# Designing a minibinder for an Aquimarina DUF3052 protein

Our target is a DUF3052 domain-containing protein from Aquimarina.

Target sequence: MTPLFKKLQLPPFLDEILILNEPEGFCEDLDCLKGVTVKESLIQVSEVDFAVIFVTEKKQIENRIETVYPKLVGDAILWFAYPKKNSKKYTTEINRDYGWGVLGDYNLEPINHVSINTDWNALRFRKISFIKMMTHNKNHSLRETGKEKATGV

Starting binder: GLNLSEEEIDKIAEKLLDIIFEAGKEALEKYGLSGEDFSEYLYKNSYEYKIFKEYVGSLITPDKASIMYRLIERDPEKAKRGIKRILRELQ

Modelled complex:
């Protein structure tokens, strides 16, 4: 486990990950990740538990989620990586608050933001049903004490 | 750490698979739990999972417990290898 993939919350029991559109030089981070098979094409996988998808345009987000989403298993860990504003290598209109609207159509919400390196940020998306279960969990405890439970499963 | 043999690691991993799967199935079928709620159920209702979770510490965060359960359901041999990898690394 490398510091980067620890920051990306890679489960230590997984031995296969999906990495799409990674930039030149990211292979060095992947080469340091021992005991993990890295798949770089959707045709190589049937089910995805952990993915990092590099994008520079809103259109790429739309195209990638359409093909990746059917393969996302349960509470799979999904990262989109996008360029930082101060990157000298990449330009993008995407930022933390813009470009992600299409993911709402797939019931995905942003839950965590990290820096990958000097050029890339990453934003973690999670299926809303798992997020509502956290809220549902607290209301479930309150219902056990006689309070009404939220209905967001 | 512990001086576990490969045979001991294999037995521990197999037992953990069974326990996580049985408790996880109950959490899903009886209570409809997922995400962090699922992990909390396992922690409170499985002594062996509680010991495992305390042993691994923060390596298995609450959101990862349901990923592990789903992997066991889908491919128990792959899940067993993953648990054995964790046990070896903690020695």
């Amino acid at each position: 486990m490398t510091p980067l993939f620890k920051k990306l919350q890679l489960p230590p029991f997984l031995d296969e990950i999906l990495i799409l559109n990674e930039p030149e030089g990211f292979c060095e981070d992947l080469d340091c990740l021992k005991g993990v098979t890295v798949k770089e094409s959707l045709i190589q996988v049937s089910e995805v538990d952990f993915a990092v998808i590099f994008v520079t345009e809103k259109k790429q987000i739309e195209n990638r989620i359409e093909t990746v989403y059917p393969k996302l298993v349960g509470d799979a860990i999904l990262w989109f990586a996008y360029p930082k504003k101060n990157s000298k290598k990449y330009t993008t209109e995407i930022n933390r608050d813009y470009g992600w609207g299409v993911l709402g159509d797939y019931n995905l919400e942003p839950i965590n933001h990290v820096s990958i390196n000097t050029d890339w940020n990453a934003l973690r998306f999670r299926k809303i049903s798992f997020i509502k279960m956290m809220t549902h969990n607290k209301n479930h405890s309150l219902r056990e004490t006689g309070k009404e439970k939220a209905t967001g499963v | 750490g512990l001086n576990l043999s490969e045979e001991e690691i294999d037995k521990i991993a197999e037992k953990l698979l069974d326990i996580i799967f049985e408790a996880g199935k109950e959490a899903l079928e009886k209570y409809g739990l997922s995400g962090e709620d699922f992990s909390e159920y396992l922690y409170k209702n499985s002594y062996e999972y509680k010991i495992f979770k305390e042993y691994v510490g923060s390596l298995i965060t609450p959101d990862k417990a349901s990923i592990m359960y789903r992997l066991i359901e889908r491919d128990p041999e792959k899940a067993k290898r993953g648990i054995k990898r964790i046990l070896r690394e903690l020695q």

All the structures and binding effects that follow are computed predictions, and none has been measured.

1. We begin with N45K, in helix 2 of the binder, where the asparagine has no lasting contact with the target. N45K is expected to raise affinity greatly, and this mutant becomes the running best. The lysine makes no lasting contact either, but the binder's E36 trades its salt bridge with target R126 for a backbone hydrogen bond to S129 and contact with F130 and K132. The effect may be indirect, since the contacts at position 45 don't explain it.

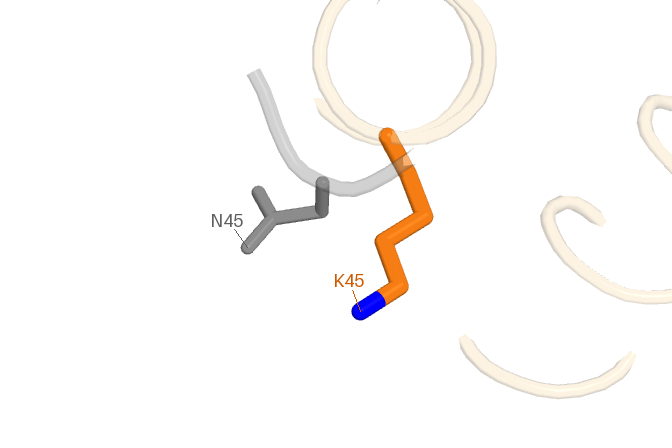
In these close-ups the old side chain is gray, the new one orange and the target blue, though for N45K no target residue is near enough to draw. Each close-up shows one of several predicted models, with close polar atoms joined by dashes; only those that persist from model to model count as bonds in the text.

2. Next is I67Y, in helix 4, where the isoleucine rests against target F13, D49, D75 and I77. Honestly, in the prediction this mutant looks like a big step backward, so we keep I67. The tyrosine hydrogen-bonds to target D49 and reaches L14, but it loses I77, and the binder's E36 gives up its newly gained contacts. The ring is probably too bulky to fit without shifting the binder.

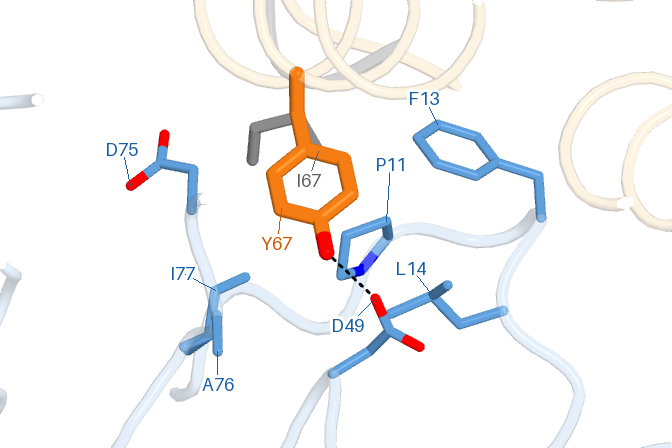
I67Y among target F13, L14, D49, D75 and I77, with the old binder overlaid on the new pose.

3. Now take R70L, also in helix 4. The arginine forms a salt bridge with target E47 and touches V73. After R70L, the modelled binder likely binds more loosely, and R70 stays. The leucine touches only target G74, which suggests that a short hydrocarbon cannot replace a long, positive side chain beside this acidic residue.

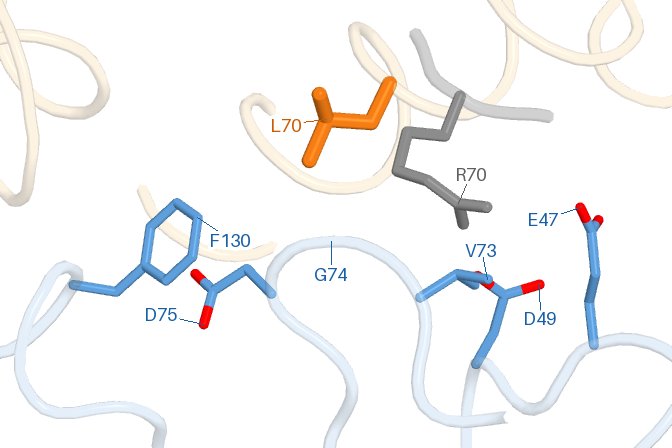
R70L with target E47, V73, G74 and their neighbours.

4. K64M changes a helix 4 lysine that lies against target P11, P12 and F13. Applied to this binder, K64M is predicted to be beneficial for binding, and it joins N45K in the running best. The methionine contacts target Q9, P11 and F13, while the binder's I60 settles against target P12. A plausible reading is that this largely nonpolar loop prefers an uncharged neighbour, since shielding a charge from water is costly.

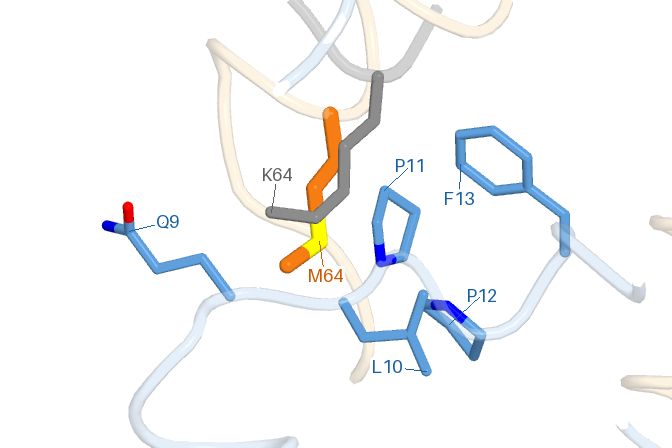
K64M beside the target loop from Q9 to F13.

5. We move to helix 5 for R85V. Here the arginine hydrogen-bonds to the target backbone at P12 and L14. The R85V mutant is predicted to show weaker binding than the running best, so we set it aside. Valine makes no lasting contact with the target, presumably because its side chain has neither the reach nor the hydrogen-bond donors to engage that backbone.

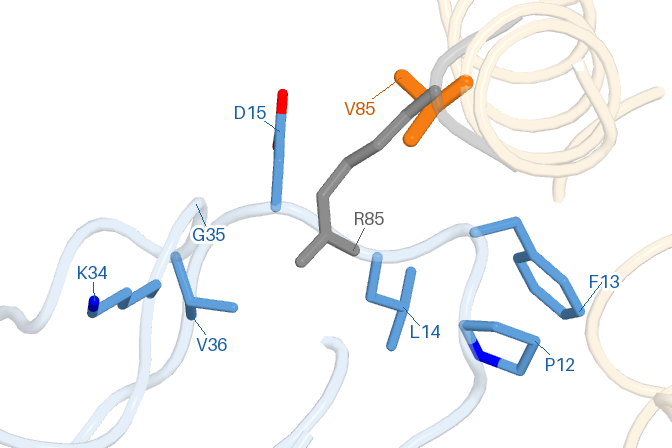
R85V with target residues P12 to D15 and K34 to V36.

6. With M64Q we return to the methionine that touches target Q9, P11 and F13. On this prediction, M64Q would make binding much the same, and we keep M64. Glutamine holds on to target P11, gives up F13 and adds a hydrogen bond to the backbone of Q9. That looks like an even trade, and it fits the idea that being uncharged matters more here than being hydrophobic.

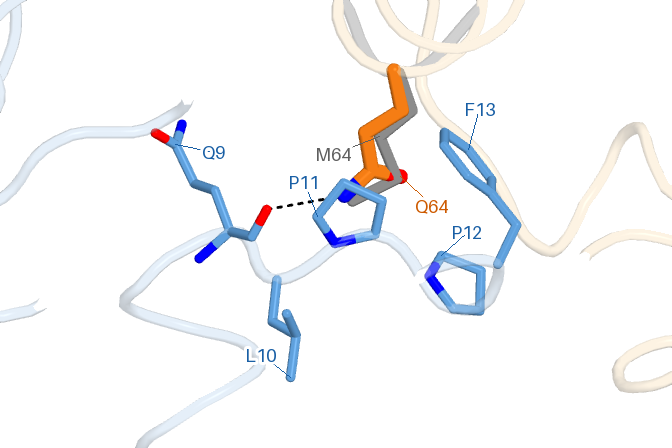
M64Q beside target Q9 to F13, with the old binder overlaid on the new pose.

7. D63E lengthens an acidic side chain in helix 4, which in the running best pairs with target R126. D63E in the binder is expected to leave affinity essentially intact, and D63 stays. The glutamate forms salt bridges with target R124 and R126, but it also comes close to the negative D75. The added attraction and repulsion may simply cancel.

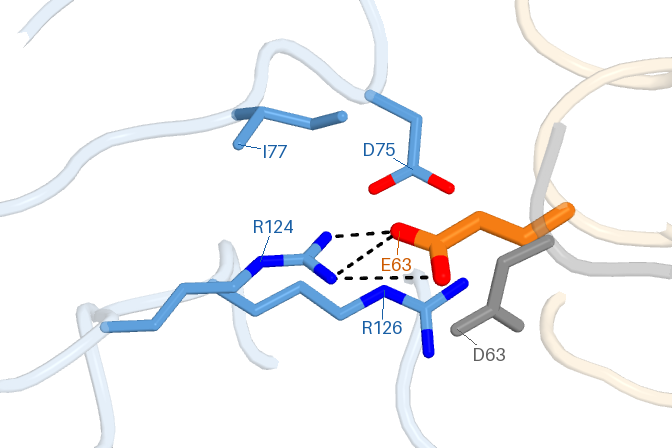
D63E with target D75, I77, R124 and R126.

8. Consider S34E, in a binder loop, where the serine now has no persistent contact with the target. Honestly, the computed result looks like a wash, and we don't carry it forward. The glutamate finds no partner either, so its charge probably remains out in the water.

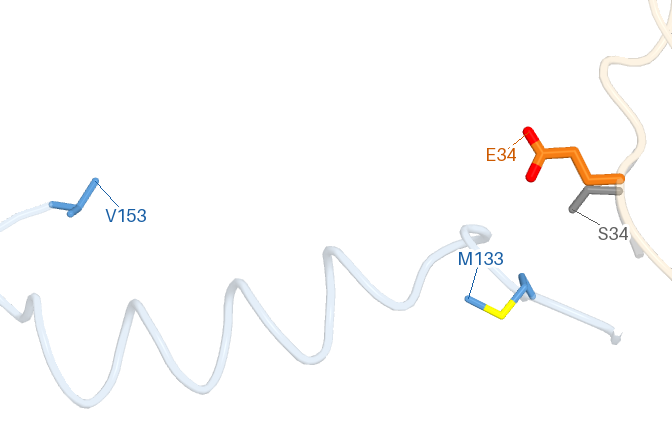
S34E with target M133 and V153.

9. Back in helix 4, M68V replaces a methionine that leans on target F13. After M68V, the binder is predicted to bind far more loosely, so M68 stays. The valine still touches F13, and the contacts alone don't account for such a drop. Perhaps a long, flexible methionine fits the ring more closely than a short, branched valine, which is also less comfortable in a helix.

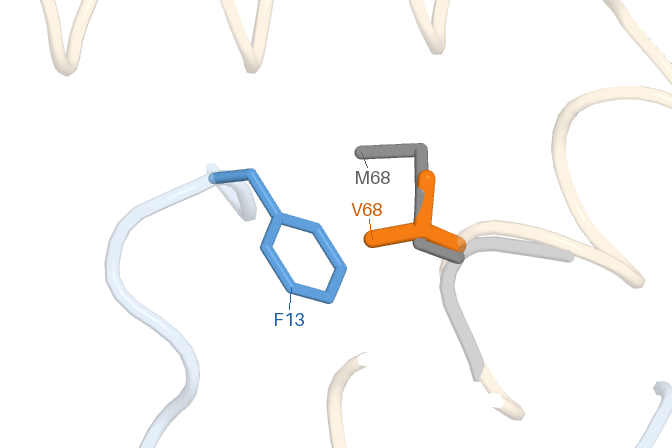
M68V next to target F13.

10. E36Y takes us to helix 2, where the glutamate by now only grazes target F130 and I131. Applied to this binder, E36Y is predicted to benefit binding, and we add it to the running best. The tyrosine lies against target F130, I131 and K132, and its backbone hydrogen-bonds to that of S129. The binder's S39 also gains a hydrogen bond to target D75. The broad ring likely gives this patch a better surface to rest on, steadying the backbone contact.

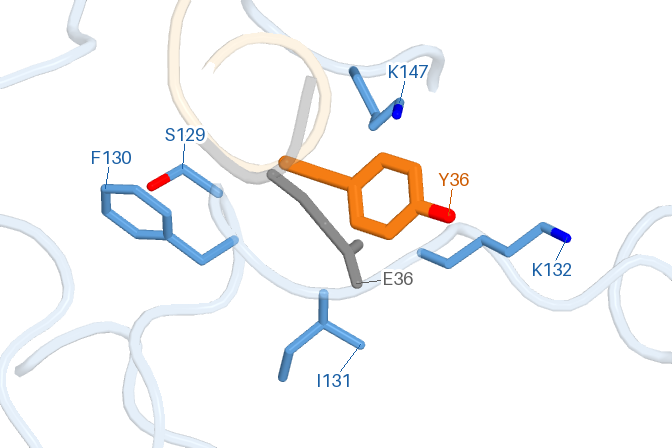
E36Y with target S129 to K132 and K147, the old binder overlaid on the new pose.

11. I60L moves the branch of a side chain in a binder loop, where isoleucine sits against target P12 and F13. Going by the prediction, the I60L mutant will presumably show binding on par with the running best, and we retain I60. Leucine keeps the same partners, although the binder's M64 slips off target F13. Either hydrophobic shape seems to serve.

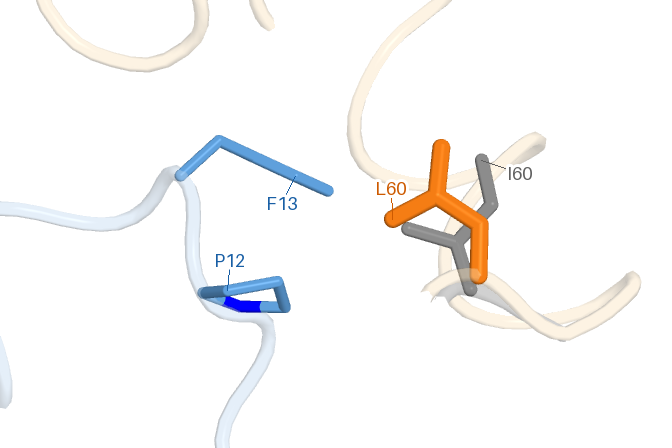
I60L next to target P12 and F13.

12. M68V comes up again, now in the binder carrying Y36, with the methionine still against target F13. On this prediction, M68V would make binding much weaker, and the running best stands. Valine again touches F13, but the binder's S39, I60 and M64 lose their respective contacts with target D75, P12 and Q9. Seeing the penalty in both backgrounds suggests that side-chain shape at 68 matters, beyond merely reaching the ring.

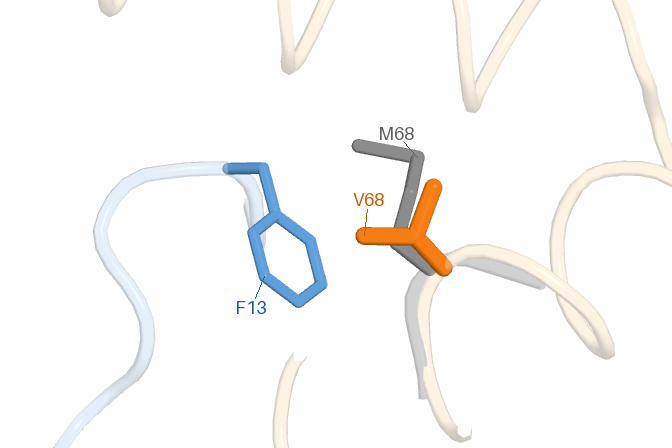
M68V in the Y36 binder, next to target F13.

13. R74F puts an aromatic ring in helix 4, in place of an arginine that forms salt bridges with target E47 and D49. R74F is expected to lower affinity for the target, so we keep R74. The phenylalanine only brushes E47, and the binder's L71 loses touch with target F13. The likely reason is that a neutral ring cannot supply the charge pairing this acidic patch favors.

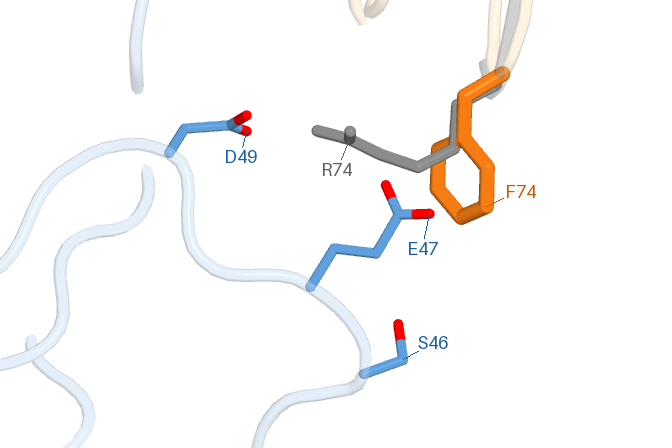
R74F with target S46, E47 and D49.

14. In helix 2, S39Y replaces the serine that hydrogen-bonds to target D75. Honestly, as modelled, this mutant looks like a step backward, and S39 stays. The tyrosine reaches target R126 and F130, but the hydrogen bond goes, and the binder's I60, I67 and L71 lose their respective contacts with target P12, D75 and F13. The large ring may be nudging the rest of the interface out of place.

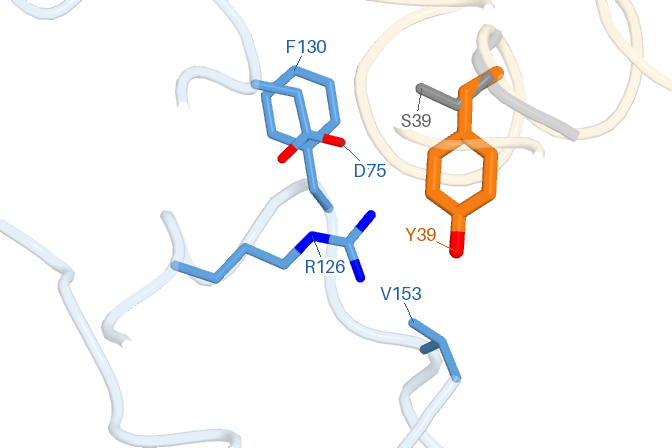
S39Y with target D75, R126, F130 and V153.

15. Y36K revisits the tyrosine that covers target F130, I131 and K132 and shares a backbone hydrogen bond with S129. After Y36K, the modelled binder likely holds the target more loosely, so we keep Y36. The lysine merely skims F130 and I131, and the backbone bond is gone. Glutamate sat much the same way just before E36Y, suggesting that a flexible side chain of either charge is a poor substitute for the ring.

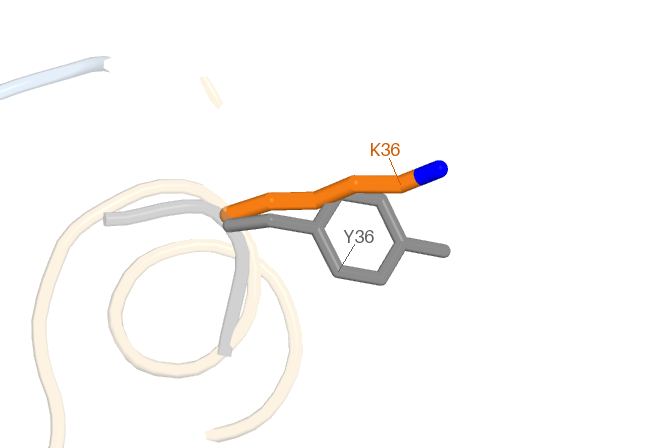
Y36K with the old binder overlaid on the new pose and no target residue near enough to draw.

16. L71Y changes a helix 4 leucine that touches target F13. Applied to this binder, L71Y is predicted to be detrimental to binding, and L71 stays. The tyrosine keeps target F13, adds L14 and hydrogen-bonds to D15. Meanwhile, the binder loses the hydrogen bond from S39 to target D75 and the salt bridge from K78 to target E16. Making room for the ring may cost more than its new contacts return.

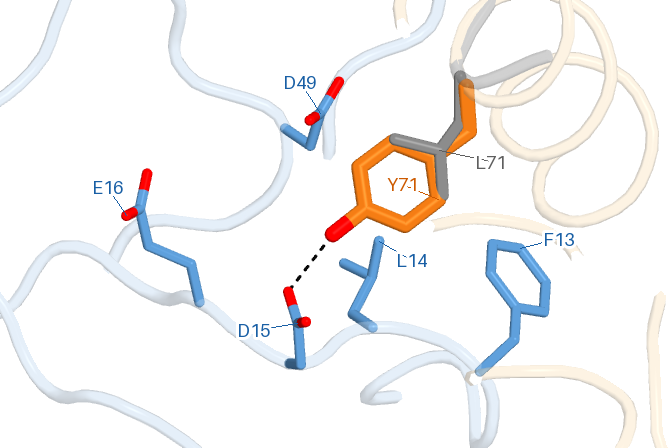
L71Y with target F13 to E16 and D49.

The best design overall carries N45K, K64M and E36Y. It is predicted to bind far better than the starting binder, and its interface is modelled with confidence.

Final binder: GLNLSEEEIDKIAEKLLDIIFEAGKEALEKYGLSGYDFSEYLYKKSYEYKIFKEYVGSLITPDMASIMYRLIERDPEKAKRGIKRILRELQ

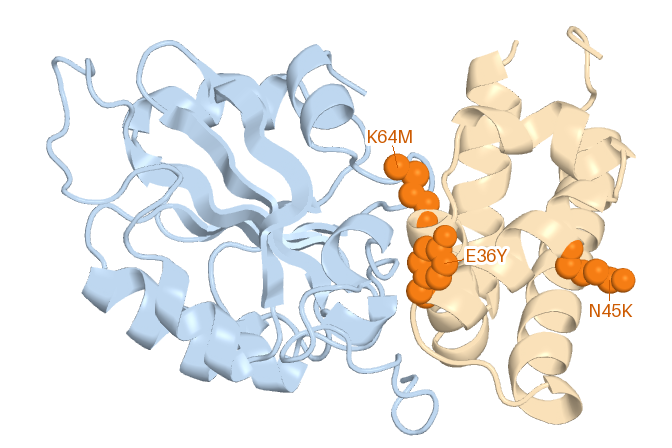
The final complex, with the target in pale blue, the binder in pale orange and the changed side chains as orange spheres.

So what does this target want? The predictions favor a close, mostly nonpolar fit around its P11, P12 and F13, supplied by the binder's I60, M64, I67, M68, L71 and I86. Methionine is strongly preferred to valine at 68. There is more freedom at 60, which accepts leucine, and at 64, where uncharged methionine and glutamine fare alike.

Around that core, the predictions favor binder arginines at 70 and 74, facing the acidic patch of target E47 and D49, and at 85, reaching the target backbone. Either acidic side chain serves at binder position 63, near target R124 and R126. In the binder's helix 2, they favor tyrosine at 36 against target F130 to K132, a small hydrogen-bonding serine at 39, and lysine at 45, whose large benefit no direct contact explains.

The changes to avoid, on these predictions, are swapping those arginines for hydrophobic residues, putting a charge at 36 or lysine at 64, and crowding tyrosine into 39, 67 or 71, where new local contacts come with losses elsewhere in the interface.